# Side-chain preferences of a minibinder against the Rotaria HGH1 homolog

The binding site on the protein HGH1 homolog from Rotaria poses a problem of mixed chemistry. Its helices and loops present nonpolar patches interspersed with amides and charged groups, many of them acidic. A binder has to cover the nonpolar surface while leaving the polar groups with either a hydrogen-bonding partner or access to water.

Target sequence: MILELVRPVLQLLKVENTGLENFEALMALTNLAGAGESVRKRILKEGGFTNIEHYMYEEHKMLRRAATECICNLVAQEEVIKYFTDENDRIKLLVLLCGEEDDLLIKAALGTLATLSSLQINLEDYKDVDLQDDDRKKLNEYIEENRLICEKIVNIKSFTEVFKQLCASQDSEIQFRALYIIRNIIKTNKDIATHIVVTDLMDVLFAIKETKDDRLMNEKNRKVVSDIIQHCLDYGLIQPNKDHTITEEDEDAATE

Starting sequence of the 91-residue minibinder: SENERIIRRGLARLSELAARGDELSPAEKREMGEVAHDALIAVVRLLGIPPGEPYVSTRRLTEAEKEDLPSVNTEESAPNSSIRKAVRREN

Modelled complex:
Amino acid sequence: MILELVRPVLQLLKVENTGLENFEALMALTNLAGAGESVRKRILKEGGFTNIEHYMYEEHKMLRRAATECICNLVAQEEVIKYFTDENDRIKLLVLLCGEEDDLLIKAALGTLATLSSLQINLEDYKDVDLQDDDRKKLNEYIEENRLICEKIVNIKSFTEVFKQLCASQDSEIQFRALYIIRNIIKTNKDIATHIVVTDLMDVLFAIKETKDDRLMNEKNRKVVSDIIQHCLDYGLIQPNKDHTITEEDEDAATE
Amino acid sequence: SENERIIRRGLARLSELAARGDELSPAEKREMGEVAHDALIAVVRLLGIPPGEPYVSTRRLTEAEKEDLPSVNTEESAPNSSIRKAVRREN
């Protein structure tokens, strides 16, 4: 019964309808995409992803926001994650949407990027198990998928300027989601982390860590910044601030 | 349940309207949108999905919001939008 709603609602999403019908279809699809895996799979089978994606490009902020929220629900499906690994503008679109002046749109785009940048397999399930060749291959595929997506995000030209603004946001949820994504990217490996560490985004992160004003940074978000900085310290990409210098021999030996 | 009846009636009406696609009057398109919205509110209520995460809503549109949405088709606006141009610029 619920699955049967997908096709007629997608027909309502036709571009020749008015923005009101389009918006109502997007709200309906967003609820459908939140209803469970089988419903999300039906939306994808009916070609819904590209139909919804069209409206992420809309000038009217209600349409663009609703479409982006719907896509945020759809990325819960593993096969949707793969749409972002191809050669296309999808990750660039999400990063650019994070730079818009609509906080609800920003949150939806950040929620989408947070899912995309997260490793899609639980490493705890593999922690204490002798891996068969098939399981090892599967694990490596998820790790490489995650690395590729994080690399695509950080390589978007506007990434640094957009995320500097997001990290300094007065909205603690926007700040959290941006920091969460940065942490995901940095955790992938040292080479990708370097793309961030060499930018003035790091200056913003240091400034946030040093603030004493809890109105500007809550404890949860301060912990995420501390995690990011600790990963960068562990990689040898930064040195303790006014503390004693980290030895350079270890870093020089690694390059050798 | 009441939500199941709303969904069943909504599905029947949506299927009827969808079958006529290009022949729908503006009033019938308006009805299709309202029926879809009502049915999907009932889905959220039937399944007990809390609002917010995943993104779901049981909120109805205000009259101001309905008036703010464009009355013309959207076929032209998305390809020419500011965000589309930003994506194309490469830098």
């Amino acid at each position: 019964m619920i699955l049967e709603l997908v096709r007629p609602v997608l027909q309502l999403l036709k571009v020749e309808n008015t923005g009101l019908e389009n918006f109502e279809a997007l709200m309906a699809l967003t609820n459908l995409a939140g209803a469970g895996e089988s419903v999300r799979k039906r939306i994808l089978k009916e070609g819904g992803f590209t139909n919804i994606e069209h409206y992420m490009y809309e000038e009217h902020k209600m349409l663009r926001r609703a479409a982006t929220e719907c896509i945020c629900n759809l990325v819960a499906q593993e096969e949707v994650i793969k749409y972002f690994t191809d050669e296309n503008d999808r990750i660039k679109l999400l990063v650019l949407l994070c730079g818009e002046e609509d906080d609800l749109l920003i949150k939806a785009a950040l929620g989408t990027l947070a899912t995309l940048s997260s490793l899609q397999i639980n490493l705890e399930d593999y922690k204490d198990v002798d891996l068969q060749d098939d399981d090892r291959k599967k694990l490596n595929e998820y790790i490489e998928e995650n690395r590729l997506i994080c690399e695509k995000i950080v390589n978007i030209k506007s990434f640094t300027e957009v995320f500097k603004q997001l990290c300094a946001s007065q909205d603690s949820e926007i700040q959290f989601r941006a920091l969460y994504i940065i942490r995901n990217i940095i955790k992938t490996n040292k080479d990708i982390a370097t793309h961030i560490v060499v930018t003035d985004l790091m200056d913003v992160l240091f400034a946030i860590k040093e603030t004493k004003d809890d109105r500007l940074m809550n404890e949860k978000n301060r912990k995420v910044v501390s995690d990011i900085i600790q990963h960068c310290l562990d990689y040898g990409l930064i040195q303790p601030n006014k503390d004693h210098t980290i030895t350079e021999e270890d870093e020089d030996a690694a390059t050798e | 349940s009441e939500n199941e009846r709303i969904i069943r009636r909504g599905l029947a009406r949506l299927s009827e309207l969808a079958a006529r696609g290009d022949e729908l009057s503006p009033a019938e398109k308006r009805e299709m949108g309202e029926v879809a919205h009502d049915a999907l509110i009932a889905v959220v209520r039937l399944l007990g999905i809390p609002p917010g995460e995943p993104y779901v809503s049981t909120r109805r549109l205000t009259e101001a919001e309905k008036e703010d949405l464009p009355s013309v088709n959207t076929e032209e606006s998305a390809p020419n939008s500011s965000i589309r141009k930003a994506v194309r610029r490469e830098n």

All structures and effects described here are computational predictions and have not been checked by experiment. Each design adds one mutation to the template, meaning the best design so far, and is compared with it. Advantageous mutations are carried forward, whereas tolerated or damaging ones leave the template as it was. Target residues are always identified as such, and all others belong to the binder.

## 1. L40V

L40V is predicted to be advantageous and enters the template. In helix 2, leucine lies against target A28, N31 and L32, and its backbone hydrogen-bonds to target N31. Valine keeps the same neighbours without that bond, while the backbone of A18 gains a hydrogen bond to target Q11. Leucine may be bulkier than this position comfortably allows.

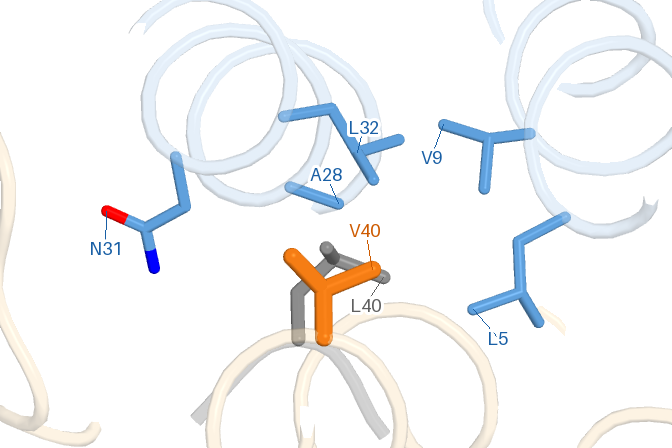
L40V with target L5, V9, A28, N31 and L32, showing the old side chain in gray, the new one in orange and target residues in blue. The close-ups each come from a single predicted structure, whose polar contacts are dashed; a bond that most other predictions lack is treated as absent in the text.

## 2. E65Y

The prediction for E65Y is strongly damaging. The glutamate in helix 3 rests on target M62, whereas tyrosine contacts target L20 instead. R60 also ends up near the like charge of target R65, and H37 loses contact with target M27. The large ring appears to disturb how this region sits on the target.

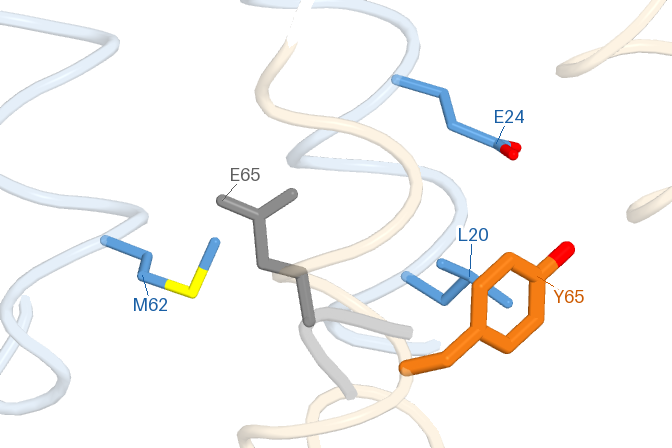
E65Y with target L20, E24 and M62.

## 3. E75D

E75D is predicted to be tolerated, with no appreciable change. Both acids touch target V15 from a binder loop, but aspartate lacks glutamate's main-chain hydrogen bond to it. New bonds from the backbones of V87 and E90 to target K92 may offset the loss. The template keeps E75.

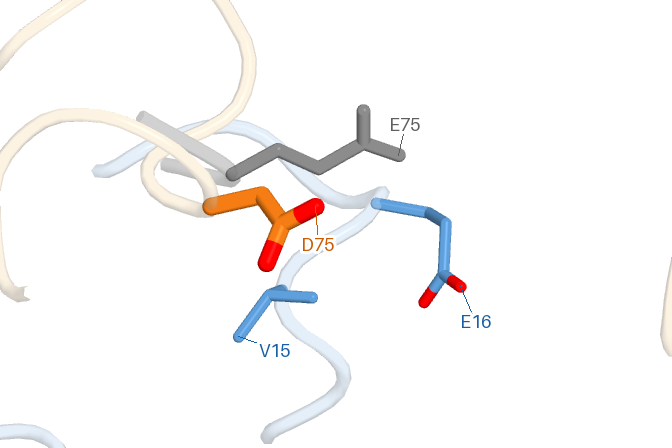
E75D beside target V15 and E16.

## 4. P70A

P70A is advantageous in the prediction and joins V40 in the template. Proline, in helix 3, makes main-chain hydrogen bonds with target G19 and L20 and touches target G19, H60 and L63. Alanine contacts only target L20, but neighbouring L69 gains a main-chain bond with target G19. Removing the proline ring plausibly lets the backbone settle more favourably, even though position 70 itself touches less of the target.

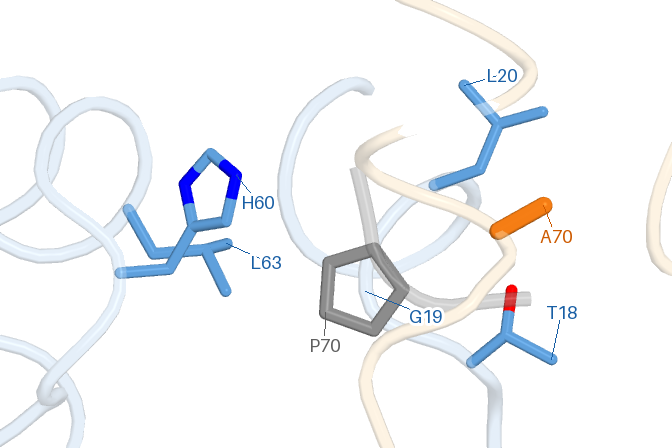
P70A with target T18, G19, L20, H60 and L63.

## 5. R8L

The R8L mutation is predicted to be neutral. Arginine and leucine both lie against target M1 from helix 1, and no other contact changes. This suggests that the methionine needs only a hydrocarbon surface, which either side chain can supply.

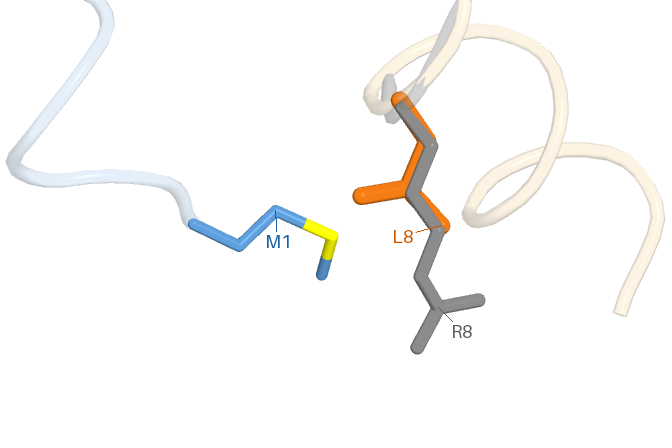
R8L beside target M1.

## 6. V44D

A damaging effect is predicted for V44D. Valine in helix 2 sits against target N31, and aspartate keeps this contact while adding a hydrogen bond. That bond probably fails to repay the cost of drawing a carboxylate partly out of water. The salt bridge between E53 and target R177 is also lost.

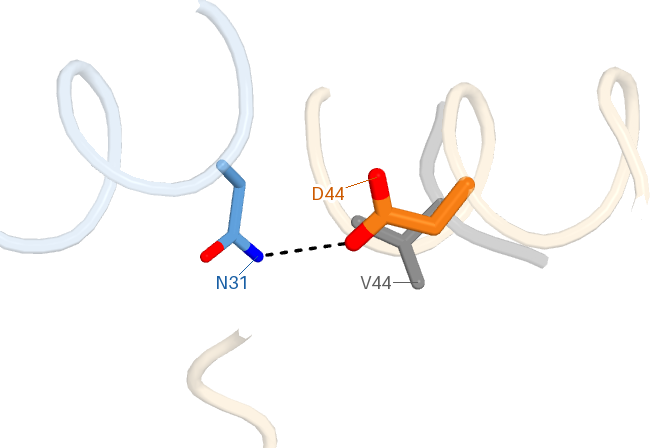
V44D beside target N31.

## 7. L11P

L11P is predicted to be severely damaging. Leucine covers target E4 and L5, while proline reaches only the latter. Proline also lacks the amide hydrogen needed for regular helical bonding, so strain within helix 1 is likely to compound the loss of packing.

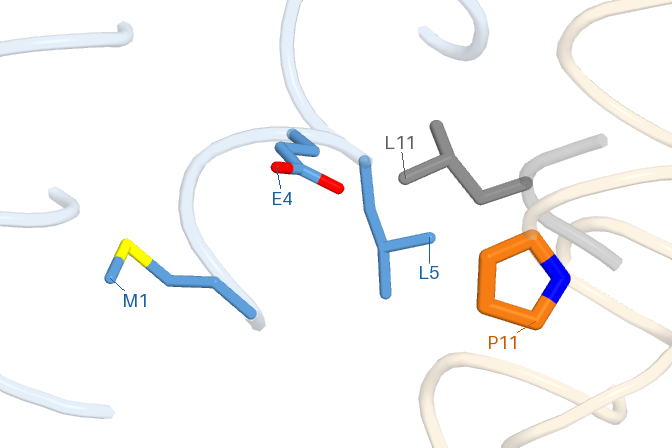
L11P with target M1, E4 and L5.

## 8. R30D

The charge reversal R30D is predicted to be damaging. Arginine in helix 2 lies along target L20 and forms a salt bridge with target E21. Aspartate gives up both interactions and places a negative charge near that glutamate, and adjacent K29 loses its hydrogen bond to target N17. The exchange of attraction for repulsion is the simplest explanation.

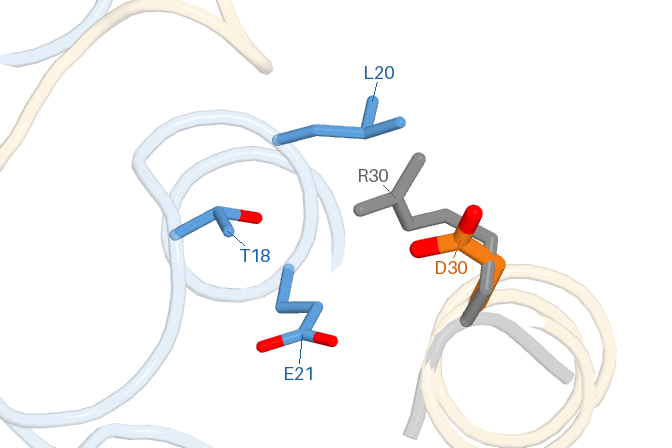
R30D with target T18, L20 and E21.

## 9. H37N

Little change is predicted for H37N, which is tolerated. Histidine in helix 2 touches target M27. Asparagine retains that contact and also meets target E24, hydrogen-bonding to its backbone. These additions bring no net benefit, perhaps because E53 and E90 lose contacts elsewhere.

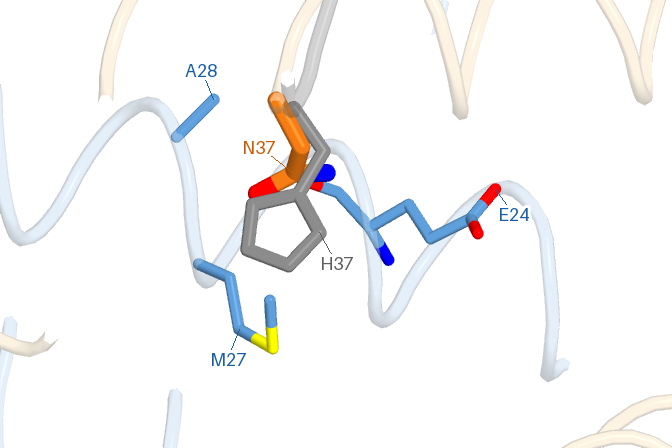
H37N with target E24, M27 and A28.

## 10. N91S

At the binder's C-terminus, N91S is predicted to be tolerated. The asparagine's hydrogen bond to target K92 gives way to one between the serine backbone and target K157. Chain ends are often mobile and well solvated, which may make these polar contacts interchangeable.

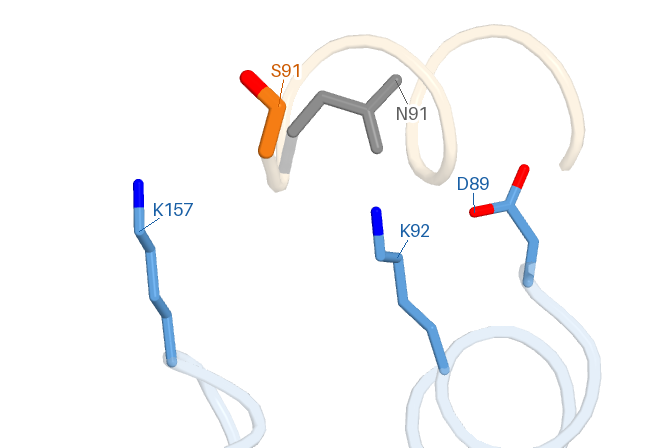
N91S with target D89, K92 and K157.

## 11. A70L

The A70L design is predicted to be on a par with the template. Leucine keeps alanine's contact with target L20 and extends to target T18, while R30 no longer touches target L20. There seems to be room for a larger side chain but no reward for it, and alanine stays.

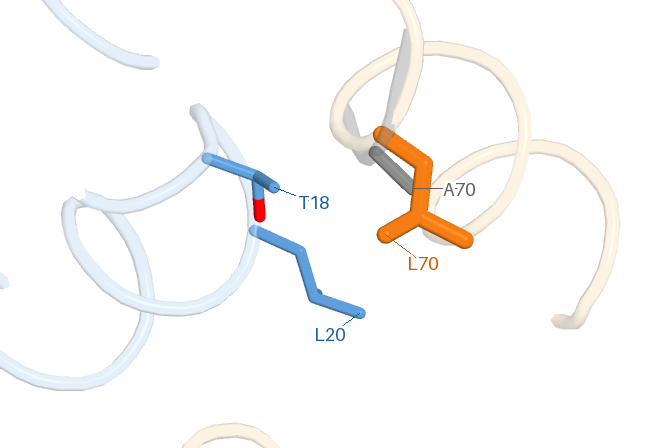
A70L beside target T18 and L20.

## 12. I83V

I83V is tolerated in the prediction, without gain. Isoleucine in helix 4 sits on a hydrophobic patch formed by target Y57, L96 and L97. Valine keeps target Y57 and L97 and trades target L96 for target R64. The smaller branched side chain apparently covers enough of the patch.

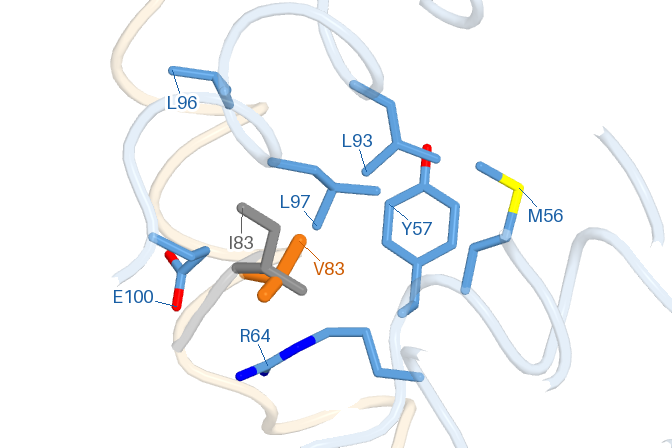
I83V with target M56, Y57, R64, L93, L96, L97 and E100.

## 13. L69W

L69W is predicted to be damaging. Leucine in helix 3 nestles among target G19, L20, F23, H60 and M62. Tryptophan keeps these neighbours and adds target L63, but the main-chain hydrogen bond with target G19 disappears. So do the salt bridges from D22 to target K14 and from R30 to target E21. The indole may be too large to fit without shifting the binder.

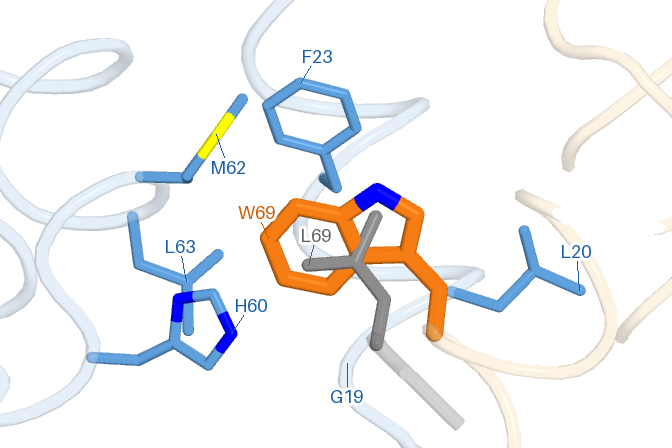
L69W with target G19, L20, F23, H60, M62 and L63.

## 14. H37Y

The predicted effect of H37Y is negligible. Tyrosine preserves histidine's contact with target M27 and adds one with target E24, which also gains a salt bridge to R30. As histidine, asparagine and tyrosine fare alike, position 37 seems fairly indifferent to side-chain size.

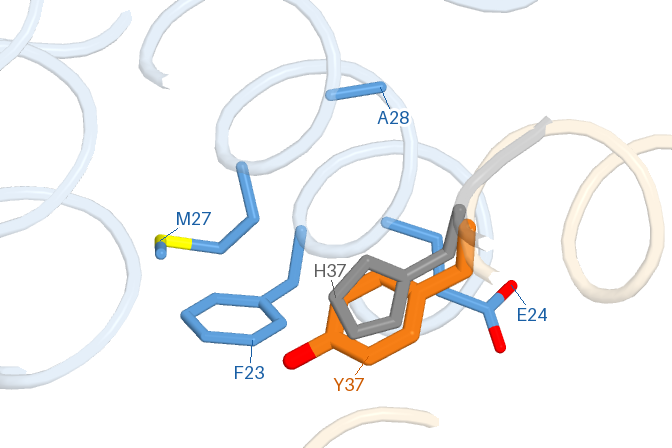
H37Y with target F23, E24, M27 and A28.

## 15. E53A

E53A is predicted to be tolerated. The loop glutamate forms a salt bridge with target R177, whereas alanine has no persistent contact with the target. Binder Y55 meanwhile gains hydrogen bonds to target R177 and the backbone of target A108. Either these compensate, or the salt bridge contributes little to begin with.

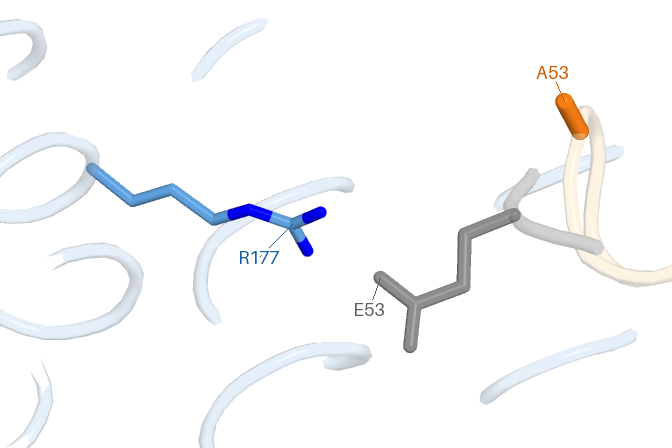
E53A beside target R177.

## 16. A70V

A70V is tolerated, with essentially no predicted change. Valine touches target T18 in place of alanine's partner, target L20. The similar results for alanine, leucine and valine suggest that the benefit at position 70 comes from the absence of proline more than from any particular side-chain contact.

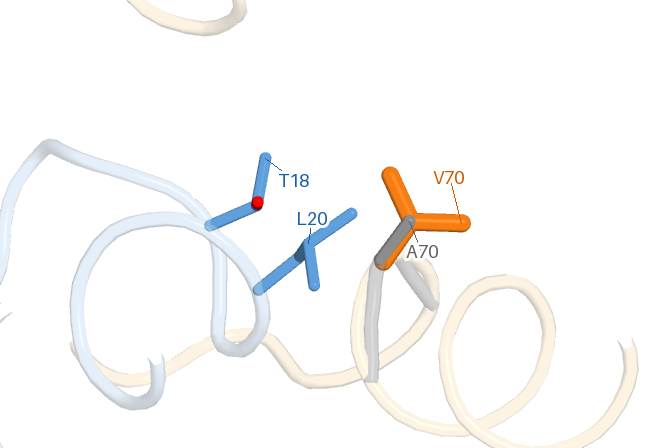
A70V beside target T18 and L20.

## 17. V40S

V40S is predicted to be advantageous and is carried forward. Serine remains against target A28 and N31, gives up valine's contact with target L32 and forms a hydrogen bond to target N31. Neighbouring A39 now reaches target L5. The progression from leucine through valine to serine suggests that a small residue helps helix 2 seat itself, and a neutral polar group may also suit the target's amide.

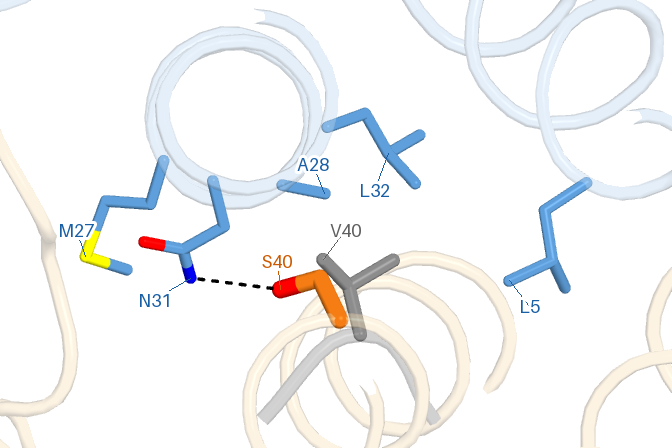
V40S with target L5, M27, A28, N31 and L32.

## The resulting design and the preferences of the target

The best design overall is design 17, which differs from the starting sequence by L40S and P70A. It ranks far above the starting design, and its interface is predicted with confidence.

Final sequence: SENERIIRRGLARLSELAARGDELSPAEKREMGEVAHDASIAVVRLLGIPPGEPYVSTRRLTEAEKEDLASVNTEESAPNSSIRKAVRREN

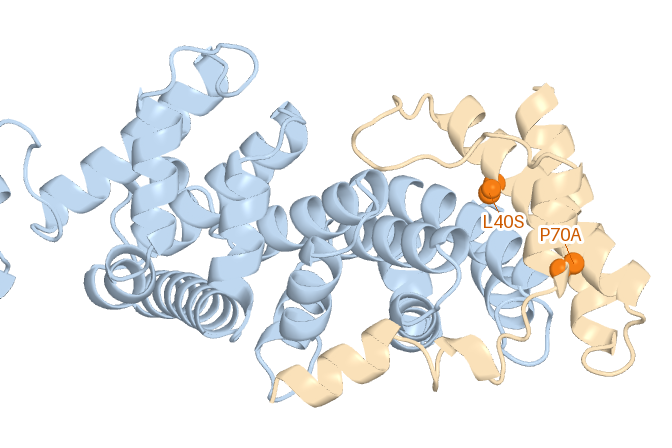
The whole final complex, with the target in pale blue, the binder in pale orange and the side chains that differ from the start as orange spheres.

The predictions favor moderately sized nonpolar side chains at the main packing positions: L11 against target E4 and L5, V44 against target N31, and L69 among target L20, F23, H60 and M62. Isoleucine or valine serves at position 83, on the patch around target Y57. They also favor a small residue, best of all serine among those tried, at position 40 near target N31, and a positive charge at position 30 opposite target E21. Glutamate is much preferred to tyrosine at position 65, and alanine, leucine and valine all suit position 70. Binder Y55, T74, V87 and E90 make broad contacts in the model, but their preferences remain unexplored.

Positions 8, 37, 53, 75 and 91 accept the substitutions tried with little predicted effect. The predictions disfavor proline at helical positions 11 and 70, aspartate at 30 and 44, and large aromatic rings at 65 and 69. Across this site, they appear to reward a side chain that fits its space and surrounding charge more than one that merely adds a contact.